# A nanobody against arginine--tRNA ligase

The target was arginine--tRNA ligase from Gammaproteobacteria: MKEKNPEVAEVELRSIAKAVGISAVKYADLSKHRASDYSFNFDQMLSFEGNTAPYLLYAYTRVAGVFRKLGTPFDASKGQIVLAAPQEQELAARLAQFTETLNNVAEKGTPHVLCAYLYDLAGLFSSFYENCPILGAENPDQQQSRLRLAALTGRTLKQGLDLLGLETLERM

The starting nanobody, numbered sequentially along its chain, was: QVQLVESGGGLVQPGRSLRLSCAASGYISSDDAMAWYRQAPGKQRELVASIIFGDVTLYADSVKGRFTISRDNGKNTVYLQMNSLKPEDTAVYYCNVKAPTYWGQGTQVTVSS

A model of the two together, with the target as the first chain:
């Protein structure tokens, strides 16, 4: 018999809310070009729509959720990705630009460029996730390729968020 | 400042193999994305294969199971092993590095009986 203790669930919820709130404030500052004006808006900063930390964190939790549902360990560190669908092609193309983006950010001291990259990547993953069934793929080879692509996306999101000082969550 | 020089192209019969090489002069990090693209006459340049993050390989659907990309960081070189070549593979093949973006001048591959 397995039951979630209400006291534990409340502590978990408060921890998630704190992490999301801290990330939203940090991201709002980091995502703006330093030379531009911006206004402090909690509703926008906490939105799950647009270029916000909750949006990026949610994208990461969707990847984590795929691997929880898979239920077995998956080693994505080596292997091939085959790009058939347009959404697969677009996502992979953006992933390939990660190192170039980091070099640009490091050279120019412009963290908002990394934020824009992660926002674009999250949107491309969303399109991939909704149009290219991962666990429901037509055959095992396609499933393996899509799992690798999802895992690579999750790793890239986490690395980018870590570089921004934002903590990722497994569940939201 | 990186220069990329492709070699290994040529005329081959369908079903045969070629190995393309791309030698880089100048510094390239082991994590920099390297890729092969191709462009047939009258067509857009398309991705054939890429290595990203040092060891993750990506392939166009049209070449899966036939082409293999690899790199030798000690020689600063990326390779494309092309097996079971088809007439549809006829194109100029370009080497590419994406951090910052550099292109080679291309090497012609012609698959014809």
């Amino acid at each position: 018999m397995k039951e979630k203790n209400p006291e534990v669930a409340e502590v978990e919820l408060r921890s998630i809310a704190k992490a999301v709130g801290i990330s939203a404030v940090k991201y709002a500052d980091l995502s703006k070009h330093r030379a531009s004006d911006y206004s402090f808006n909690f509703d926008q900063m906490l939105s799950f729509e647009g270029n916000t930390a909750p949006y990026l964190l949610y994208a990461y939790t969707r990847v984590a959720g795929v691997f929880r549902k898979l239920g077995t360990p998956f080693d994505a560190s080596k292997g091939q990705i085959v790009l058939a669908a347009p959404q697969e092609q677009e996502l992979a193309a953006r992933l390939a630009q990660f190192t170039e983006t980091l070099n640009n950010v490091a050279e120019k001291g412009t963290p908002h460029v990394l934020c824009a990259y992660l926002y674009d990547l999250a949107g491309l993953f969303s399109s991939f996730y909704e149009n290219c069934p991962i666990l429901g793929a037509e055959n095992p080879d396609q499933q393996q390729s899509r799992l690798r692509l999802a895992a690579l996306t999750g790793r890239t999101l986490k690395q980018g968020l870590d570089l921004l000082g934002l903590e990722t969550l497994e569940r939201m | 400042q990186v220069q990329l020089v492709e070699s290994g192209g040529g005329l081959v019969q369908p079903g045969r193999s070629l190995r393309l090489s791309c030698a880089a002069s100048g510094y390239i990090s082991s994590d920099d994305a390297m890729a092969w693209y191709r462009q047939a006459p009258g067509k857009q340049r398309e991705l054939v294969a890429s290595i990203i993050f040092g060891d993750v390989t990506l392939y166009a659907d049209s070449v899966k199971g036939r082409f293999t990309i690899s790199r030798d960081n000690g020689k600063n070189t990326v390779y494309l092993q092309m097996n079971s070549l088809k007439p549809e593979d006829t194109a100029v093949y370009y080497c590419n590095v994406k951090a910052p973006t550099y292109w080679g001048q291309g090497t012609q591959v012609t698959v014809s009986s």

All structures and binding effects described here were computed, not measured.

## The CDR2 strand and neighboring loops

In silico, Y59D in CDR2 sharply lowered affinity for the target. Binder Y59 had rested against target Q80 and formed backbone hydrogen bonds with I81 and L83 of a target strand, but the variant had no reliable binding pose. Aspartate is charged and poorly suited to strands, so it may have undermined that pairing.

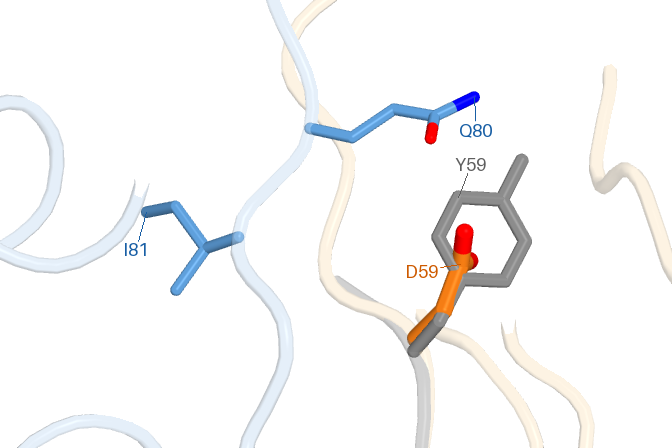
Y59D overlaid on the earlier pose near target Q80 and I81, with the old side chain gray, the new one orange and target residues blue. Here and below, any dashes link polar atoms that lie close in one sampled model; the text goes by what most predictions agree on, which may be fewer bonds.

On this prediction, D31I+T57P would make binding much weaker. Binder D31 in CDR1 had hydrogen-bonded through its backbone to target T99, and T57 in CDR2 to the backbone of target G79 and I81. The variant could not be placed with confidence. Proline lacks the amide hydrogen used in strand pairing, a plausible cause, although neither substitution was tested alone.

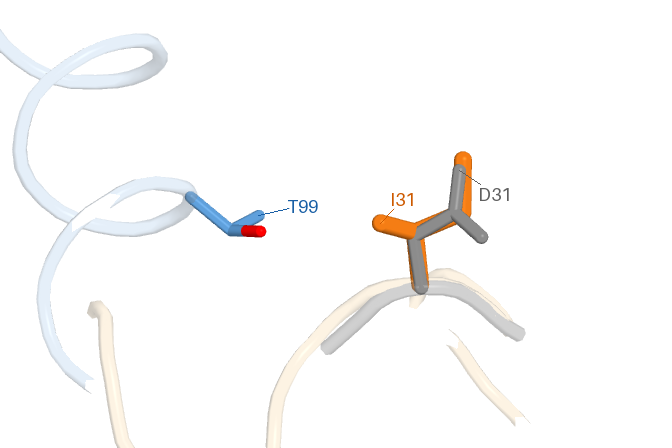
D31I overlaid on the earlier pose beside target T99.

Owing to V56R+A99Q, the modelled complex weakened greatly. Binder V56 in CDR2 had lain against target L152, while A99 in CDR3 only grazed target T99, E100 and N103. No dependable pose emerged. A long, charged arginine probably suited the leucine contact poorly, though the glutamine may have contributed.

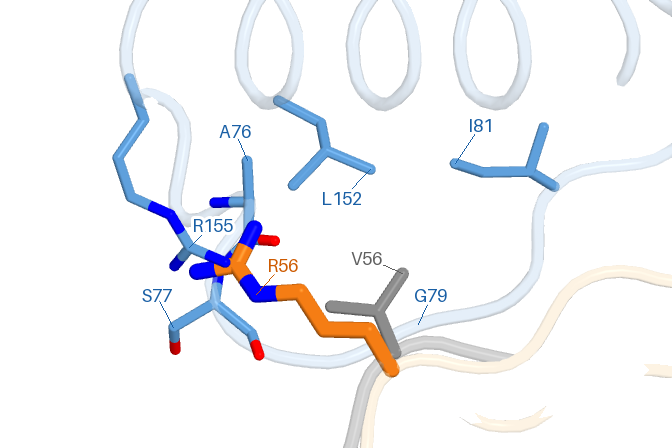
V56R overlaid on the earlier pose near target I81, L152 and R155.

## CDR3 and the helical surface

In silico, P100L in CDR3 raised affinity for the target. Binder P100 had made no consistent contact, whereas leucine settled against target Q97 and E100 and hydrogen-bonded to E100 through its backbone. Binder K98 also gained contact with target E100, and binder A99 with target Q97. Removing proline's constraint may have let the loop fit along the helix. This variant replaced the starting design as the parent sequence.

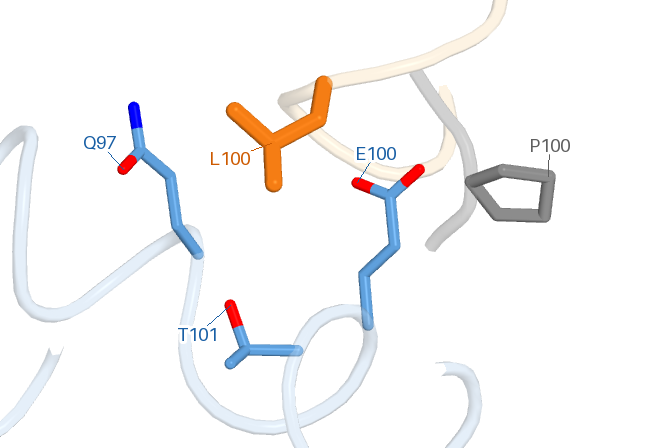
P100L near target Q97, E100 and T101, with the earlier binder overlaid on the new pose.

## The nonpolar face of CDR2

I52L+L100D, in CDR2 and CDR3, was predicted to make binding far weaker. The nanobody shifted, and its residue 52 moved from target A96 to P73. Binder D100 kept none of leucine's steady contacts with target Q97 and E100. Repulsion between aspartate and that glutamate was one possible cause, inseparable here from the effect of I52L.

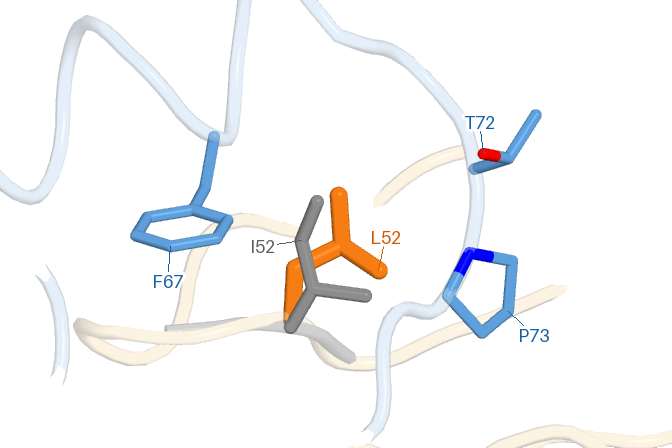
I52L near target F67, T72 and P73, with the earlier binder overlaid on the new pose.

With I52L+L58W, both in CDR2, the computed complex weakened severely. Binder I52 had touched target A96, and binder L58 had fitted against target I81 and A92. The variant lacked a credible pose. Tryptophan may have been too bulky for the space between strand and helix, or the altered branching at 52 may have spoiled the fit.

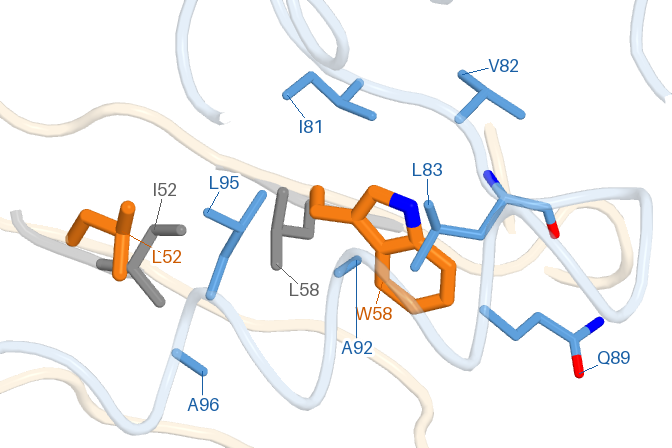
I52L+L58W overlaid on the earlier pose near target I81, L83, A92 and A96.

In silico, I52F alone greatly reduced affinity. Where the parent sequence had held I52 against target A96, this variant gave no trustworthy arrangement. Phenylalanine and leucine are both nonpolar, so the results at 52 suggested that isoleucine's particular shape mattered as well as its hydrophobicity.

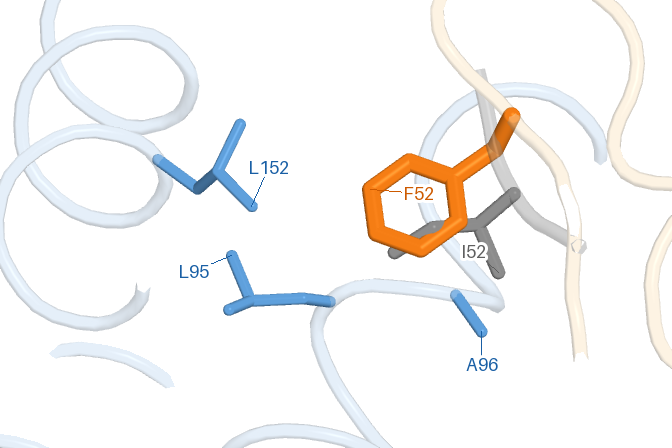
I52F with target L95, A96 and L152.

On this prediction, F53T+T57M in CDR2 would leave binding much weaker. Binder F53 had pressed against target F98 and L152, but the smaller threonine only brushed target L152 and R155. Binder M57 kept the backbone hydrogen bond to target I81 and added one to G79. Lost nonpolar contact at 53 seemed the likelier cause, though the pair did not isolate it.

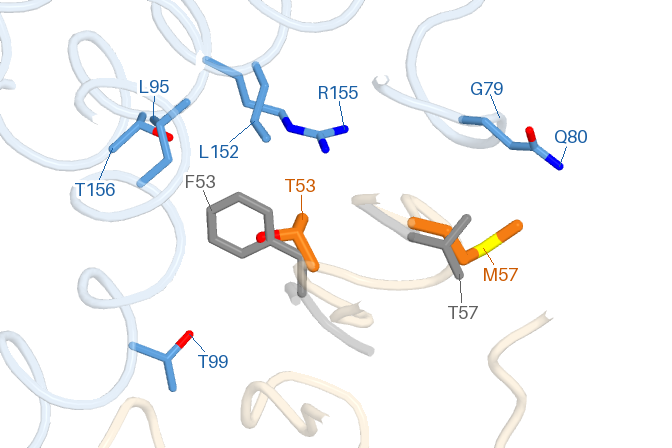
F53T+T57M with target G79, Q80, L152 and R155.

Owing to F53M+T57V, the predicted complex strengthened. Binder M53 retained the contacts with target F98 and L152 and also reached L95. Binder V57 kept the backbone pairing with target I81, and binder D31 regained its backbone hydrogen bond to target T99. Flexible methionine may have fitted the nonpolar patch more closely, while valine preserved threonine's strand-friendly beta branching. Both substitutions joined P100L in the parent sequence.

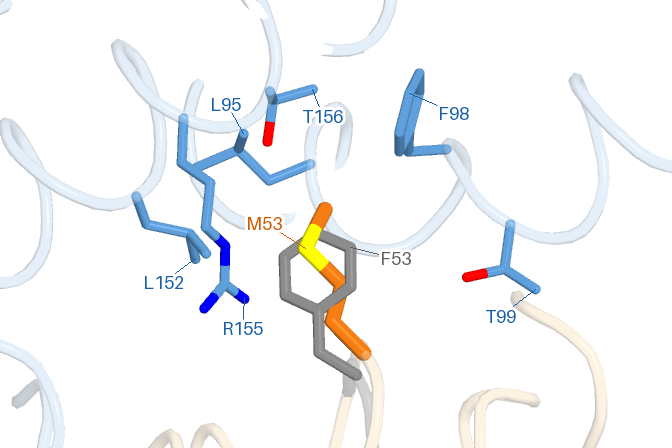
F53M with target L95, F98, L152 and T156.

## Strand and helix contacts across the CDRs

In silico, L58V+A99G lowered affinity steeply. Binder L58 had leaned on target I81, and binder A99 on target A96 and Q97. No convincing pose was found for the variant. Both substitutions removed nonpolar surface, and glycine may also have loosened CDR3.

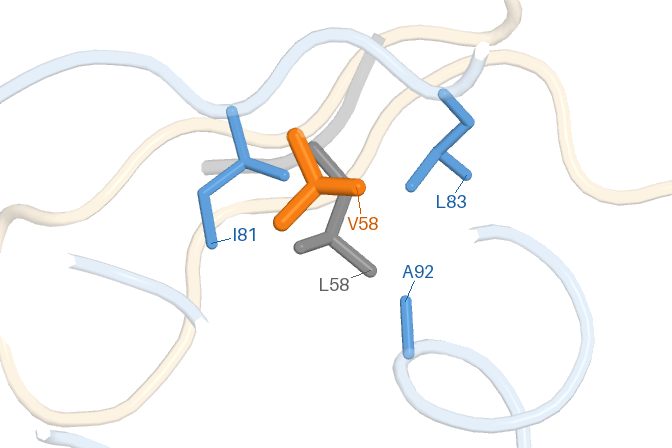
L58V with target I81, L83 and A92.

T101W in CDR3 was expected to make binding far weaker. Binder T101 had made only glancing contact with target E100, yet the variant could not be positioned reliably. So light a contact did not explain the loss, though there may have been no room for tryptophan.

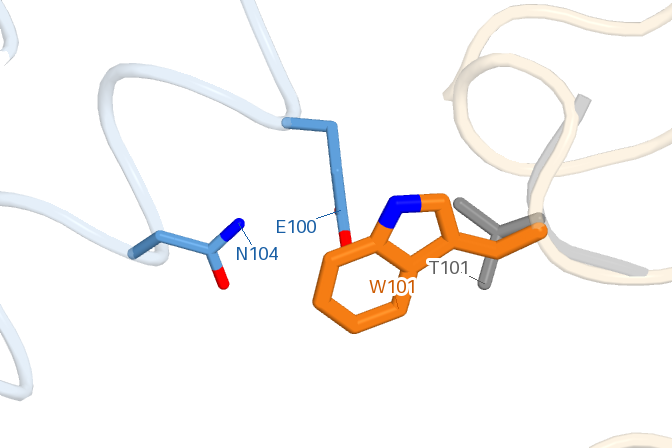
T101W overlaid on the earlier pose near target E100 and N104.

With D31N+Y59L, the modelled complex grew stronger. Binder N31 kept the backbone hydrogen bond to target T99. Binder L59 still paired with target I81 and L83 but gave up tyrosine's contact with Q80. Binder V57 now touched that glutamine, and binder L58 reached target A92. The strand may have seated more snugly, but removing the charge at 31 could also have helped. Both substitutions entered the parent sequence.

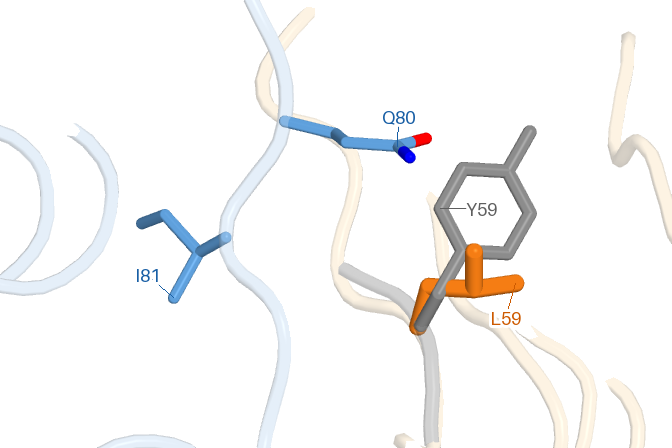
Y59L with target Q80 and I81.

In silico, N31L+L58V caused a large drop in affinity. Binder L31 retained the backbone bond to target T99, while V58 stayed on target I81 and exchanged A92 for L83. Binder I52 lost target L95, although binder V56 gained target I81 and binder A99 gained target A96. These mixed changes did not clearly explain the result. Both variants carrying L58V fared badly, hinting that leucine's reach mattered, but each had a second substitution.

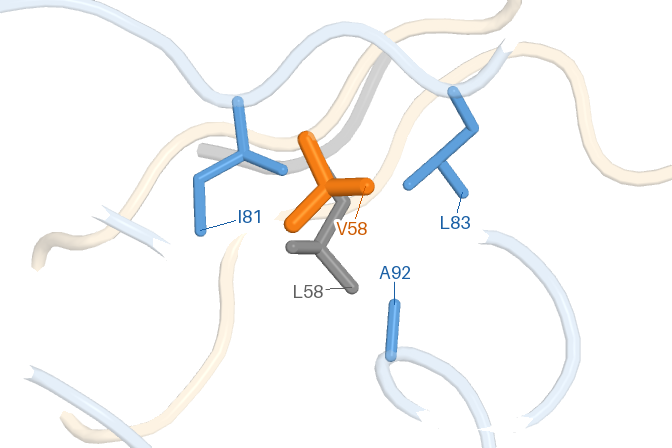
L58V beside target I81, L83 and A92.

On this prediction, A33T+T101H, in CDR1 and CDR3, would make binding much weaker. Binder A33 and T101 had scarcely reached target A96 and E100, respectively. Their replacements formed hydrogen bonds, T33 to the backbone of target A96 and H101 to target E100, so the contacts alone did not account for the loss. Polar groups must shed water to pair up, and that cost may have exceeded the gain.

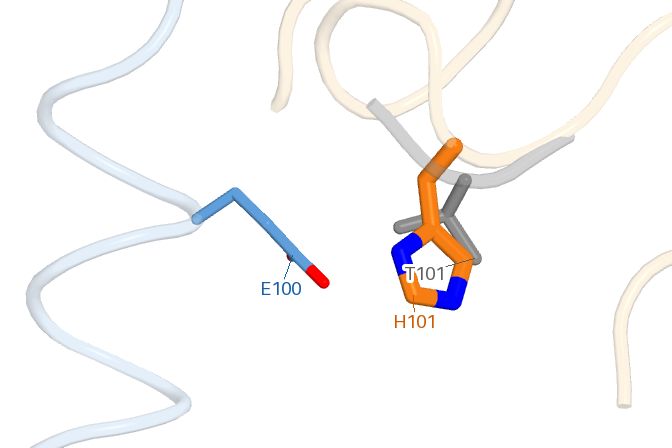
T101H with target E100.

Owing to I52L+L59G, the computed complex weakened greatly. The pose shifted, and binder L52 kept target A96 while both it and binder M53 lost target L95. Binder G59 still formed backbone hydrogen bonds with target I81 and L83, so that pairing alone was apparently insufficient. Altered packing at 52, glycine's flexibility or both may have been responsible.

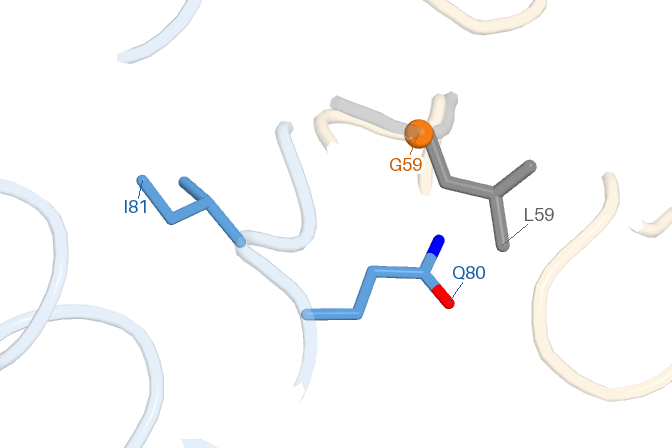
L59G with target Q80 and I81.

## The whole interface

The best design carried D31N+F53M+T57V+Y59L+P100L. It was predicted to bind far better than the starting nanobody, with a confidently modelled interface.

Its sequence was: QVQLVESGGGLVQPGRSLRLSCAASGYISSNDAMAWYRQAPGKQRELVASIIMGDVVLLADSVKGRFTISRDNGKNTVYLQMNSLKPEDTAVYYCNVKALTYWGQGTQVTVSS

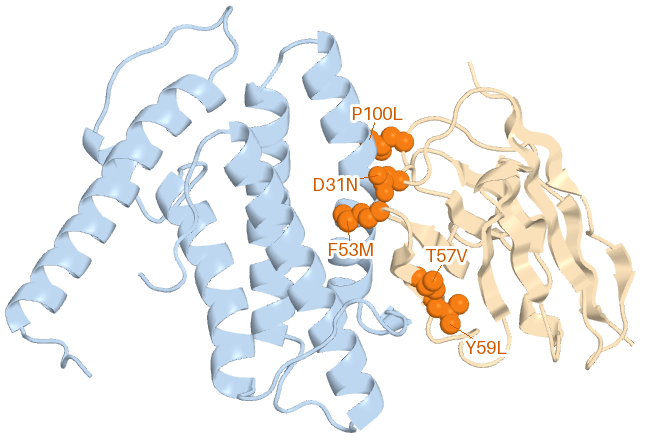
The final complex, with the target pale blue, the binder pale orange and side chains that differ from the start as orange spheres.

The predictions favored a binder anchored by a strand, with the backbones of V57, L59 and framework D61 bonded to target I81 and L83. Binder D61 and K64 also rested on target V82. Beta-branched threonine or valine appeared to suit position 57, and a sizable, uncharged leucine or tyrosine position 59.

Beside that strand, they favored nonpolar side chains of particular shapes: binder I52 on target L95 and A96, flexible M53 among target L95, F98, L152 and T156, V56 on target L152, and L58 between target I81 and A92. In CDR3, leucine was preferred to proline at 100, with binder K98 and A99 meeting target E100 and Q97. In CDR1, position 31 bonded through its backbone to target T99, and the favored designs had aspartate or asparagine there.

The clearest changes to avoid, each predicted to be harmful alone, were aspartate at binder position 59, phenylalanine at 52 and tryptophan at 101. Paired substitutions argued less directly against leucine at 52, threonine at 53, proline at 57, resizing 58, and placing arginine at 56 or aspartate at 100. Extra hydrogen bonds did not by themselves ensure stronger predicted binding.